Tuning a minibinder against MORN repeat-containing protein 2

The starting design is a 78-residue minibinder that lays a long helix across the strands of its target, MORN repeat-containing protein 2 from Archelosauria. All structures and all effects on binding described here come from computational prediction, not from experiment.

Target sequence: MEGAEVFKVSFTFLNKDKYEGECTKTPEGKLQRNGHGVHTSANGMTYIGTWKNDKVNGIGRLEHPSGAVYEGEFKDNMFHGAGTYTFPSGAKYIGPFNENKMEGEGDFIDENGVVWTGTFSGSAAVGLKQKLRM

Starting binder sequence: QEFEFEFDEDEDEEEMEEKVEKIIEEIKEENGGEISPPILIIIFMLLELAIFYKWFKKMMSDSNENGDDDGAPFLKIL

Modelled complex:
């Protein structure tokens, strides 16, 4: 990656996915997504954010046509670190992720704005408690 | 109430939905035939998140396969 020239590209894959953003060339002359870019899959799912060596990495926003959104940190094509997942209903989870899974202390905010806090681990939730409102 | 379940990487959305139904029934059996509405909502939201992850993983797998091909059809350097 050191000293690599950055190219701004507009690219359409054979499966009709699209990428518009920054790329660099490998020593073999192959383009890799590197830097900021937008990738749109043929089914309408869209990633907006940073890339490292053809992998989603850094800060980004991943949107699905249903209205579902993940916004936060990514590591090597995985949700990782601090993130917010917004459900199509408008409910949200805010908390840490590790390898695409909720991992640690987080808040779930339902579509009516009621906040539940607890410990999330994969598809588990433990110690859920509703936060009091004045 | 507490609950725990896991989705296998090979499960399709229908299989995942069936697993959620089984977990809901197990929670009901443990709690006198009832499940609290907040827990039910959270279980379905976890299902939605798991499905969302599968879509993302498929998007990344498909684009990597295409991105490795020589002769990608519509490259335009700006």
């Amino acid at each position: 990656m050191e000293g690599a020239e950055v190219f701004k590209v507009s690219f359409t894959f054979l499966n009709k996915d699209k990428y518009e953003g920054e790329c660099t060339k490998t020593p073999e002359g192959k383009l890799q997504r590197n830097g900021h870019g937008v990738h749109t899959s043929a089914n309408g799912m869209t990633y907006i954010g940073t890339w490292k060596n053809d992998k989603v990495n850094g800060i980004g926003r991943l949107e699905h046509p249903s209205g579902a959104v993940y916004e936060g940190e990514f590591k090597d094509n995985m949700f990782h670190g601090a993130g917010t997942y917004t459900f199509p209903s408008g409910a949200k989870y805010i908390g840490p992720f590790n390898e695409n899974k909720m991992e640690g202390e987080g808040d779930f905010i339902d579509e009516n704005g009621v906040v539940w806090t607890g410990t999330f681990s994969g598809s588990a939730a433990v110690g859920l408690k509703q936060k009091l409102r004045m | 109430q507490e609950f725990e379940f896991e989705f296998d990487e090979d499960e399709d959305e229908e299989e995942m939905e069936e697993k959620v139904e089984k977990i809901i029934e197990e929670i009901k059996e443990e709690n006198g035939g009832e499940i609290s509405p907040p827990i039910l909502i959270i279980i379905f939201m976890l299902l939605e998140l798991a499905i969302f992850y599968k879509w993302f993983k498929k998007m990344m797998s498909d684009s990597n396969e295409n991105g490795d091909d020589d002769g990608a059809p519509f490259l335009k350097i700006l």

The binder's second helix meets a largely aromatic and aliphatic surface, from target W116 and F108 at one end to W51 and R33 at the other. Near the middle, binder F52 sits among target M45, L62, H64, A68, V69, Y70, F79 and Y85. The binder's N-terminal loop rests on the target loop at S123 to A125, and its short C-terminal strand lies against target F7, V9 and F11. Each mutant of the binder is compared with the parent sequence, the best design up to that point.

The first mutant combines W55R, F74R and K76R. Binder W55 packs against target M45 and H64, while F74 only grazes target F11 and K76 only grazes target V9 and S10. The mutant is superior by the score and becomes the parent sequence. R55 keeps the packing and adds a hydrogen bond to target H64, R74 remains peripheral, and R76 forms a backbone hydrogen bond with target S10. A bond from binder S63 to target R33 is lost. Better strand pairing may help, but the credit cannot be divided among the mutations.

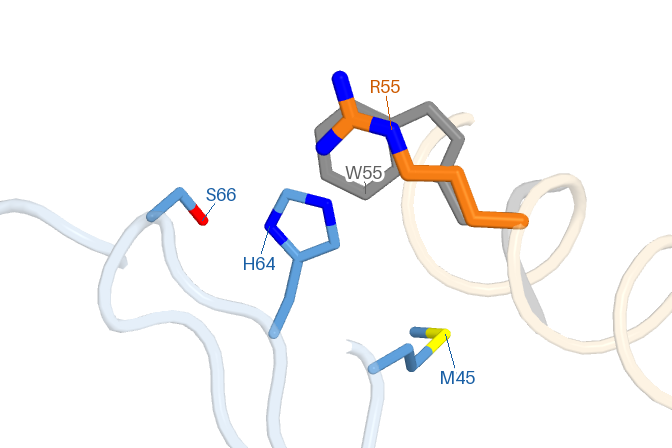
W55R beside target M45, H64 and S66, with the old side chain in gray, the new one in orange and target residues in blue. Throughout, dashed lines are the polar contacts of just the one model drawn; only those that persist from model to model count as bonds in the text.

Next come L46I and L75Y. In the helix, L46 touches target S123; in the strand, L75 touches target F11 and L31. By the score this pair is superior, and both are carried forward. I46 now rests on target G122, while Y75 keeps the leucine's partners. An aromatic ring may cover that hydrophobic patch more fully, although either mutation could account for the gain.

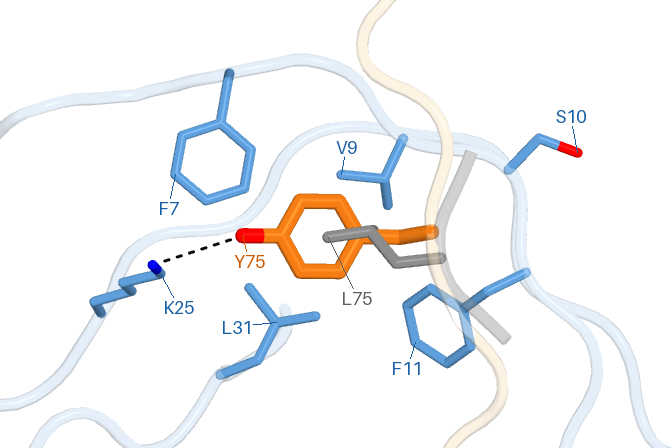
L75Y among target F7, V9, S10, F11, K25 and L31.

F3Y adds a hydroxyl to a ring in the N-terminal loop that packs against target A124. The result is superior by the score, so Y3 joins the parent sequence. Its backbone now hydrogen-bonds to that of target A125, and binder E2 gains contact with target V126. Because the new bond does not use the hydroxyl, the benefit is probably indirect, through the way the loop settles.

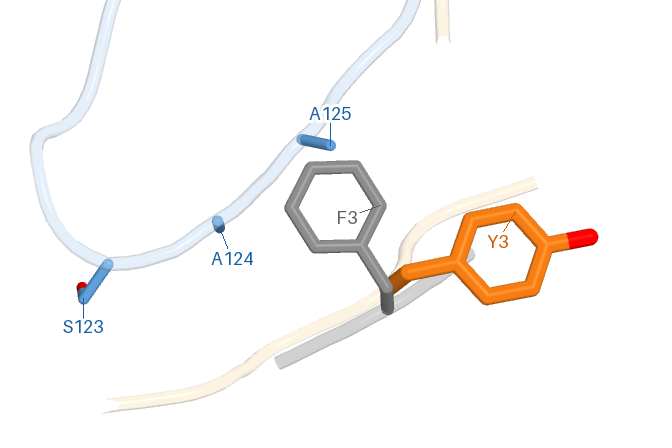
F3Y next to target S123, A124 and A125.

I46A and F52D alter two helix positions, one touching target G122 and the other enclosed in the pocket around target L62, F79 and Y85. This mutant is far inferior by the score and is set aside. No reliable bound arrangement is predicted. Burying a carboxylate among mostly nonpolar groups is costly, which makes D52 a likely cause, though A46 may contribute.

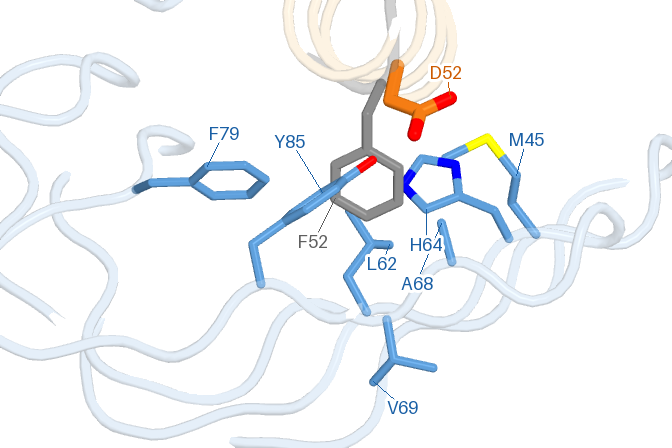
F52D with target M45, L62, H64, A68, V69, F79 and Y85.

Another mutant carries Y3W, I46T and Y75V. In the parent sequence, Y3 bonds to the backbone of target A125, I46 touches target G122, and Y75 packs against target F11. The score rates the combination inferior, and it is dropped. W3 finds no stable partner, T46 moves to target S123, and V75 touches target V9, F11 and L31. Binder E2 loses its contact with target V126, and binder F5 loses a backbone bond to target S123. A loosened N-terminal loop is a plausible explanation, but no mutation is tested alone.

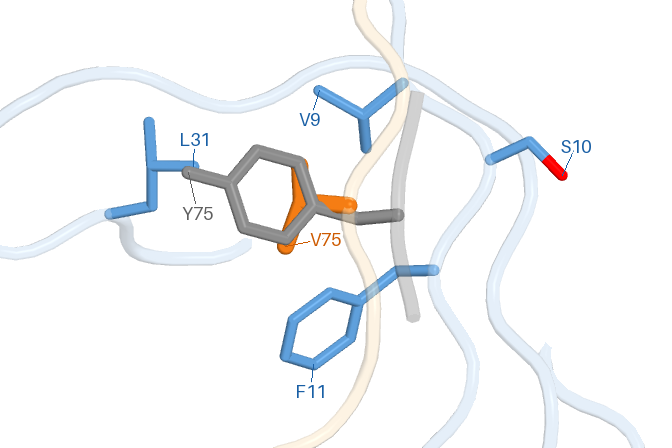
Y75V with target V9, S10, F11 and L31.

F5S and M60H replace a loop residue whose backbone bonds to target S123 and a helix residue that packs against target W51 and N77. The pair proves far inferior by the score and is discarded. The prediction gives no dependable placement for the binder. Both mutations exchange a hydrophobic side chain for a more polar one, and either could be responsible.

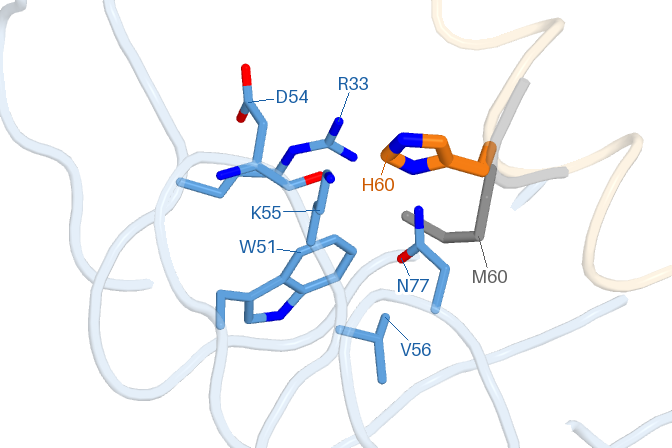
M60H near target R33, W51, D54, V56 and N77.

L49I is paired with N66S. Binder L49 contacts target F79, Y85, F97 and K101, and N66, in a loop, contacts target F13. This mutant is superior by the score and takes over as the parent sequence. I49 keeps target Y85 and F97 but trades its other partners for F87 and M102, while S66 only brushes target F13. Binder I43 gains contact with target A125, and a salt bridge from binder D68 to target K30 disappears. The branched isoleucine may fit this hydrophobic patch better, although the serine's share is unknown.

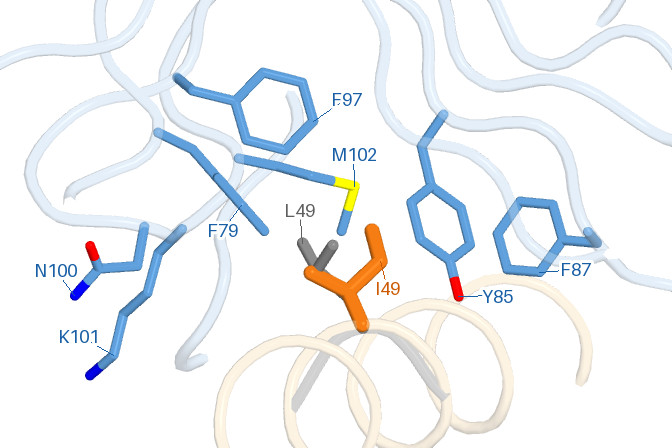
L49I among target F79, Y85, F87, F97, N100, K101 and M102.

M60L acts alone on the methionine lying against target W51, V56 and N77. The score is essentially unchanged, and the parent sequence stays. L60 holds target W51 and N77 but no longer reaches V56. The site appears to accept either of these similarly sized hydrophobic side chains.

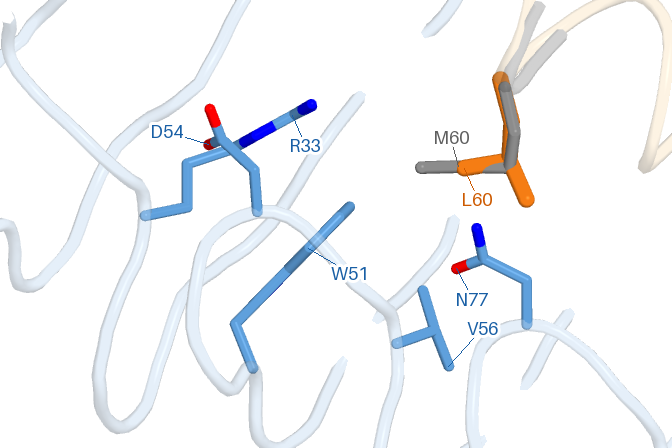
M60L near target R33, W51, D54, V56 and N77.

I46Q and F56S change the residue on target G122 and a ring that packs against target M45, V56, L62, F74, N77 and F79. By the score the mutant is far inferior, and neither mutation is kept. Q46 touches target S123, and S56 retains only target N77. The binder shifts, and its Y3 and F5 lose their backbone bonds to the target loop. Serine cannot fill the space left by phenylalanine, a likely reason for the decline, but Q46 may also disturb the fit.

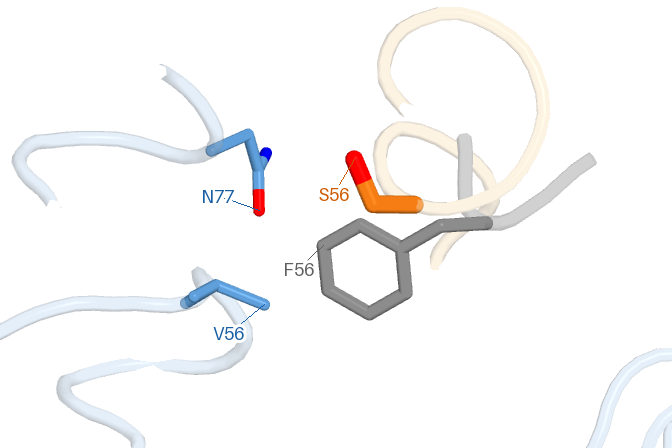
F56S with target V56 and N77, the parent binder superimposed on the mutant's pose.

F52P is a single mutation of the ring held between target L62, H64, F79, Y85 and their neighbors. It is far inferior by the score and is not adopted. No convincing complex emerges. Proline removes the ring and also lacks the backbone NH that a helix needs, so lost packing and a distorted helix are both possible causes.

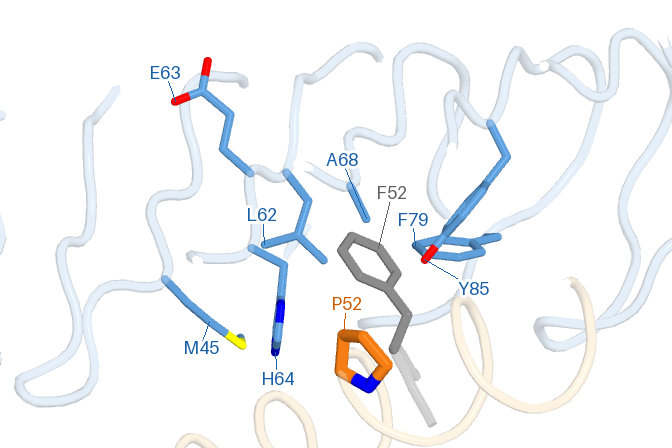
F52P with target M45, L62, E63, H64, A68, F79 and Y85.

F52A replaces the same enclosed ring with a methyl group. This mutant, too, is far inferior by the score, and F52 stays. A52 reaches only target H64 and Y85. Alanine is uncharged and suits a helix, so the result suggests that losing the ring's packing is enough to do the damage, a loss shared by the aspartate and proline mutants.

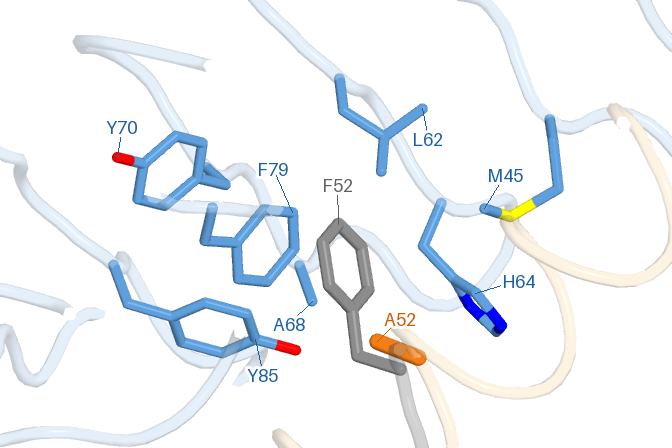
F52A with target M45, L62, H64, A68, Y70, F79 and Y85.

E48Y, R74A and I77Q affect binder residues that touch target F87, L14 and F7, respectively. Mutant and parent sequence are about level by the score, so the parent is retained. Y48 still packs against target F87, A74 has no lasting contact, and Q77 merely skims target K8 and V9. These contacts seem to matter little, unless gains and losses cancel.

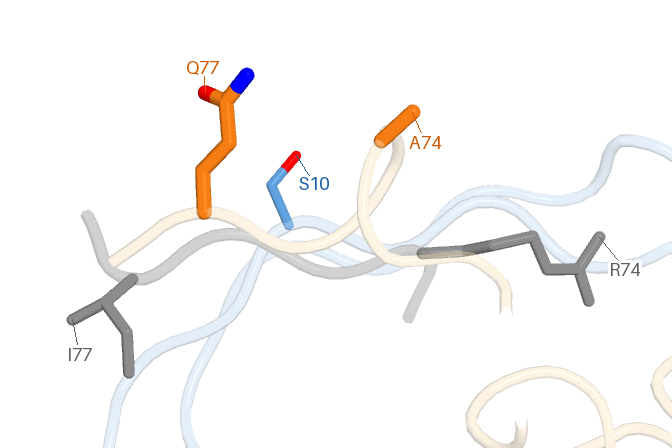
R74A and I77Q near target S10, the parent binder superimposed on the mutant's pose.

F5L and E48N change the residue bonded to the backbone of target S123 and the one resting on target F87. The score hardly moves, and neither is taken up. L5 preserves the backbone bond, while N48 keeps its packing and adds a hydrogen bond to target Y85. Position 5 apparently does not require a ring, and an added hydrogen bond need not improve predicted binding.

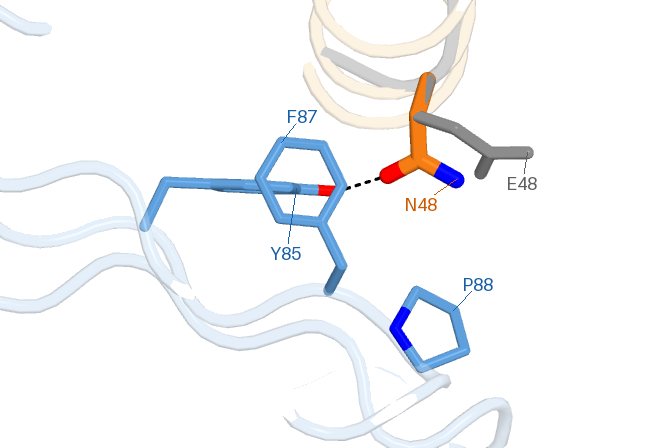
E48N beside target Y85, F87 and P88.

D68S removes a charge from a binder loop that only lightly touches target L14. It is neither superior nor inferior by the score, leaving the parent sequence in place. S68 makes no persistent contact, and binder D69 now packs against target L14. The position probably contributes little to the interface.

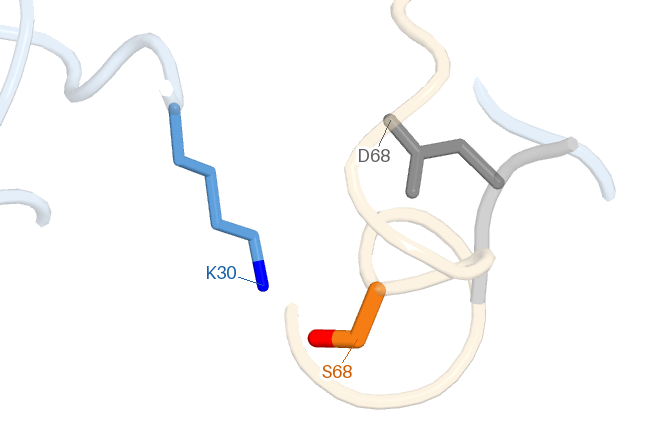
D68S near target K30, the parent binder superimposed on the mutant's pose.

I42Q, R55Y and N64S all lie in the helix. I42 packs against target A125, V126 and L128, R55 packs against target M45 and H64 and hydrogen-bonds to the latter, and N64 bonds to target R33. The mutant is comparable by the score and is not carried forward. Q42 keeps the packing and adds a bond to the backbone of target V126. Y55 packs without the hydrogen bond, and S64 loses contact. Either the lost bonds are dispensable or the new contacts offset them.

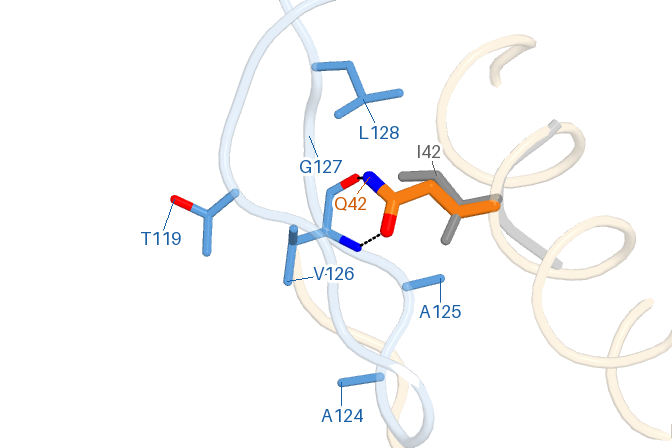
I42Q beside target A124, A125, V126, G127 and L128.

Y53A is combined with I77M. Binder Y53 packs against target F79 and N100 and bonds to the backbone of target N77, while I77 touches target F7. The score shows no real difference, and the parent sequence stands. A53 retains only target N100, and M77 still touches target F7. In this combination the ring at 53 appears expendable, unlike its neighbor at 52.

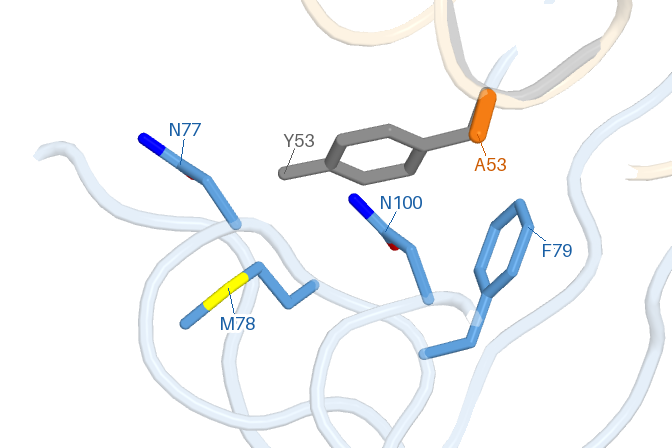
Y53A with target N77, M78, F79 and N100.

The best design is therefore the L49I and N66S mutant, which also inherits F3Y, L46I, W55R, F74R, L75Y and K76R. It is far superior to the starting design by the score, and its interface is predicted with confidence.

Final binder sequence: QEYEFEFDEDEDEEEMEEKVEKIIEEIKEENGGEISPPILIIIFMILEIAIFYKRFKKMMSDSNESGDDDGAPRYRIL

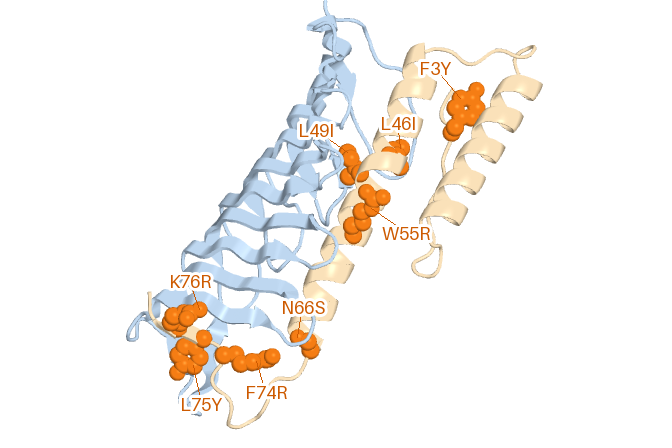
The final complex, with the target in pale blue, the binder in pale orange and side chains that differ from the start as orange spheres.

For this target, the predictions favor a helix with a hydrophobic face built around phenylalanine at binder position 52. They also favor F56, though that evidence comes from a double mutant. Isoleucine at 46 and 49 and methionine or leucine at 60 accompany the best results. Binder I41 and M45 cover the region around target F108, but are never varied. At the ends, the preferred design has Y3 in a loop that bonds to the backbone of target S123 and A125, and Y75 in a strand that pairs with target K8 and S10. Binder positions 42, 48, 53, 55, 64, 68, 74 and 77 appear more permissive, mostly on the evidence of combined mutations. The predictions argue most clearly against a small, charged or helix-breaking residue at 52. They also counsel caution with serine at 5 or 56, histidine at 60, tryptophan at 3, valine at 75, and small or polar residues at 46, each seen only in an inferior combination.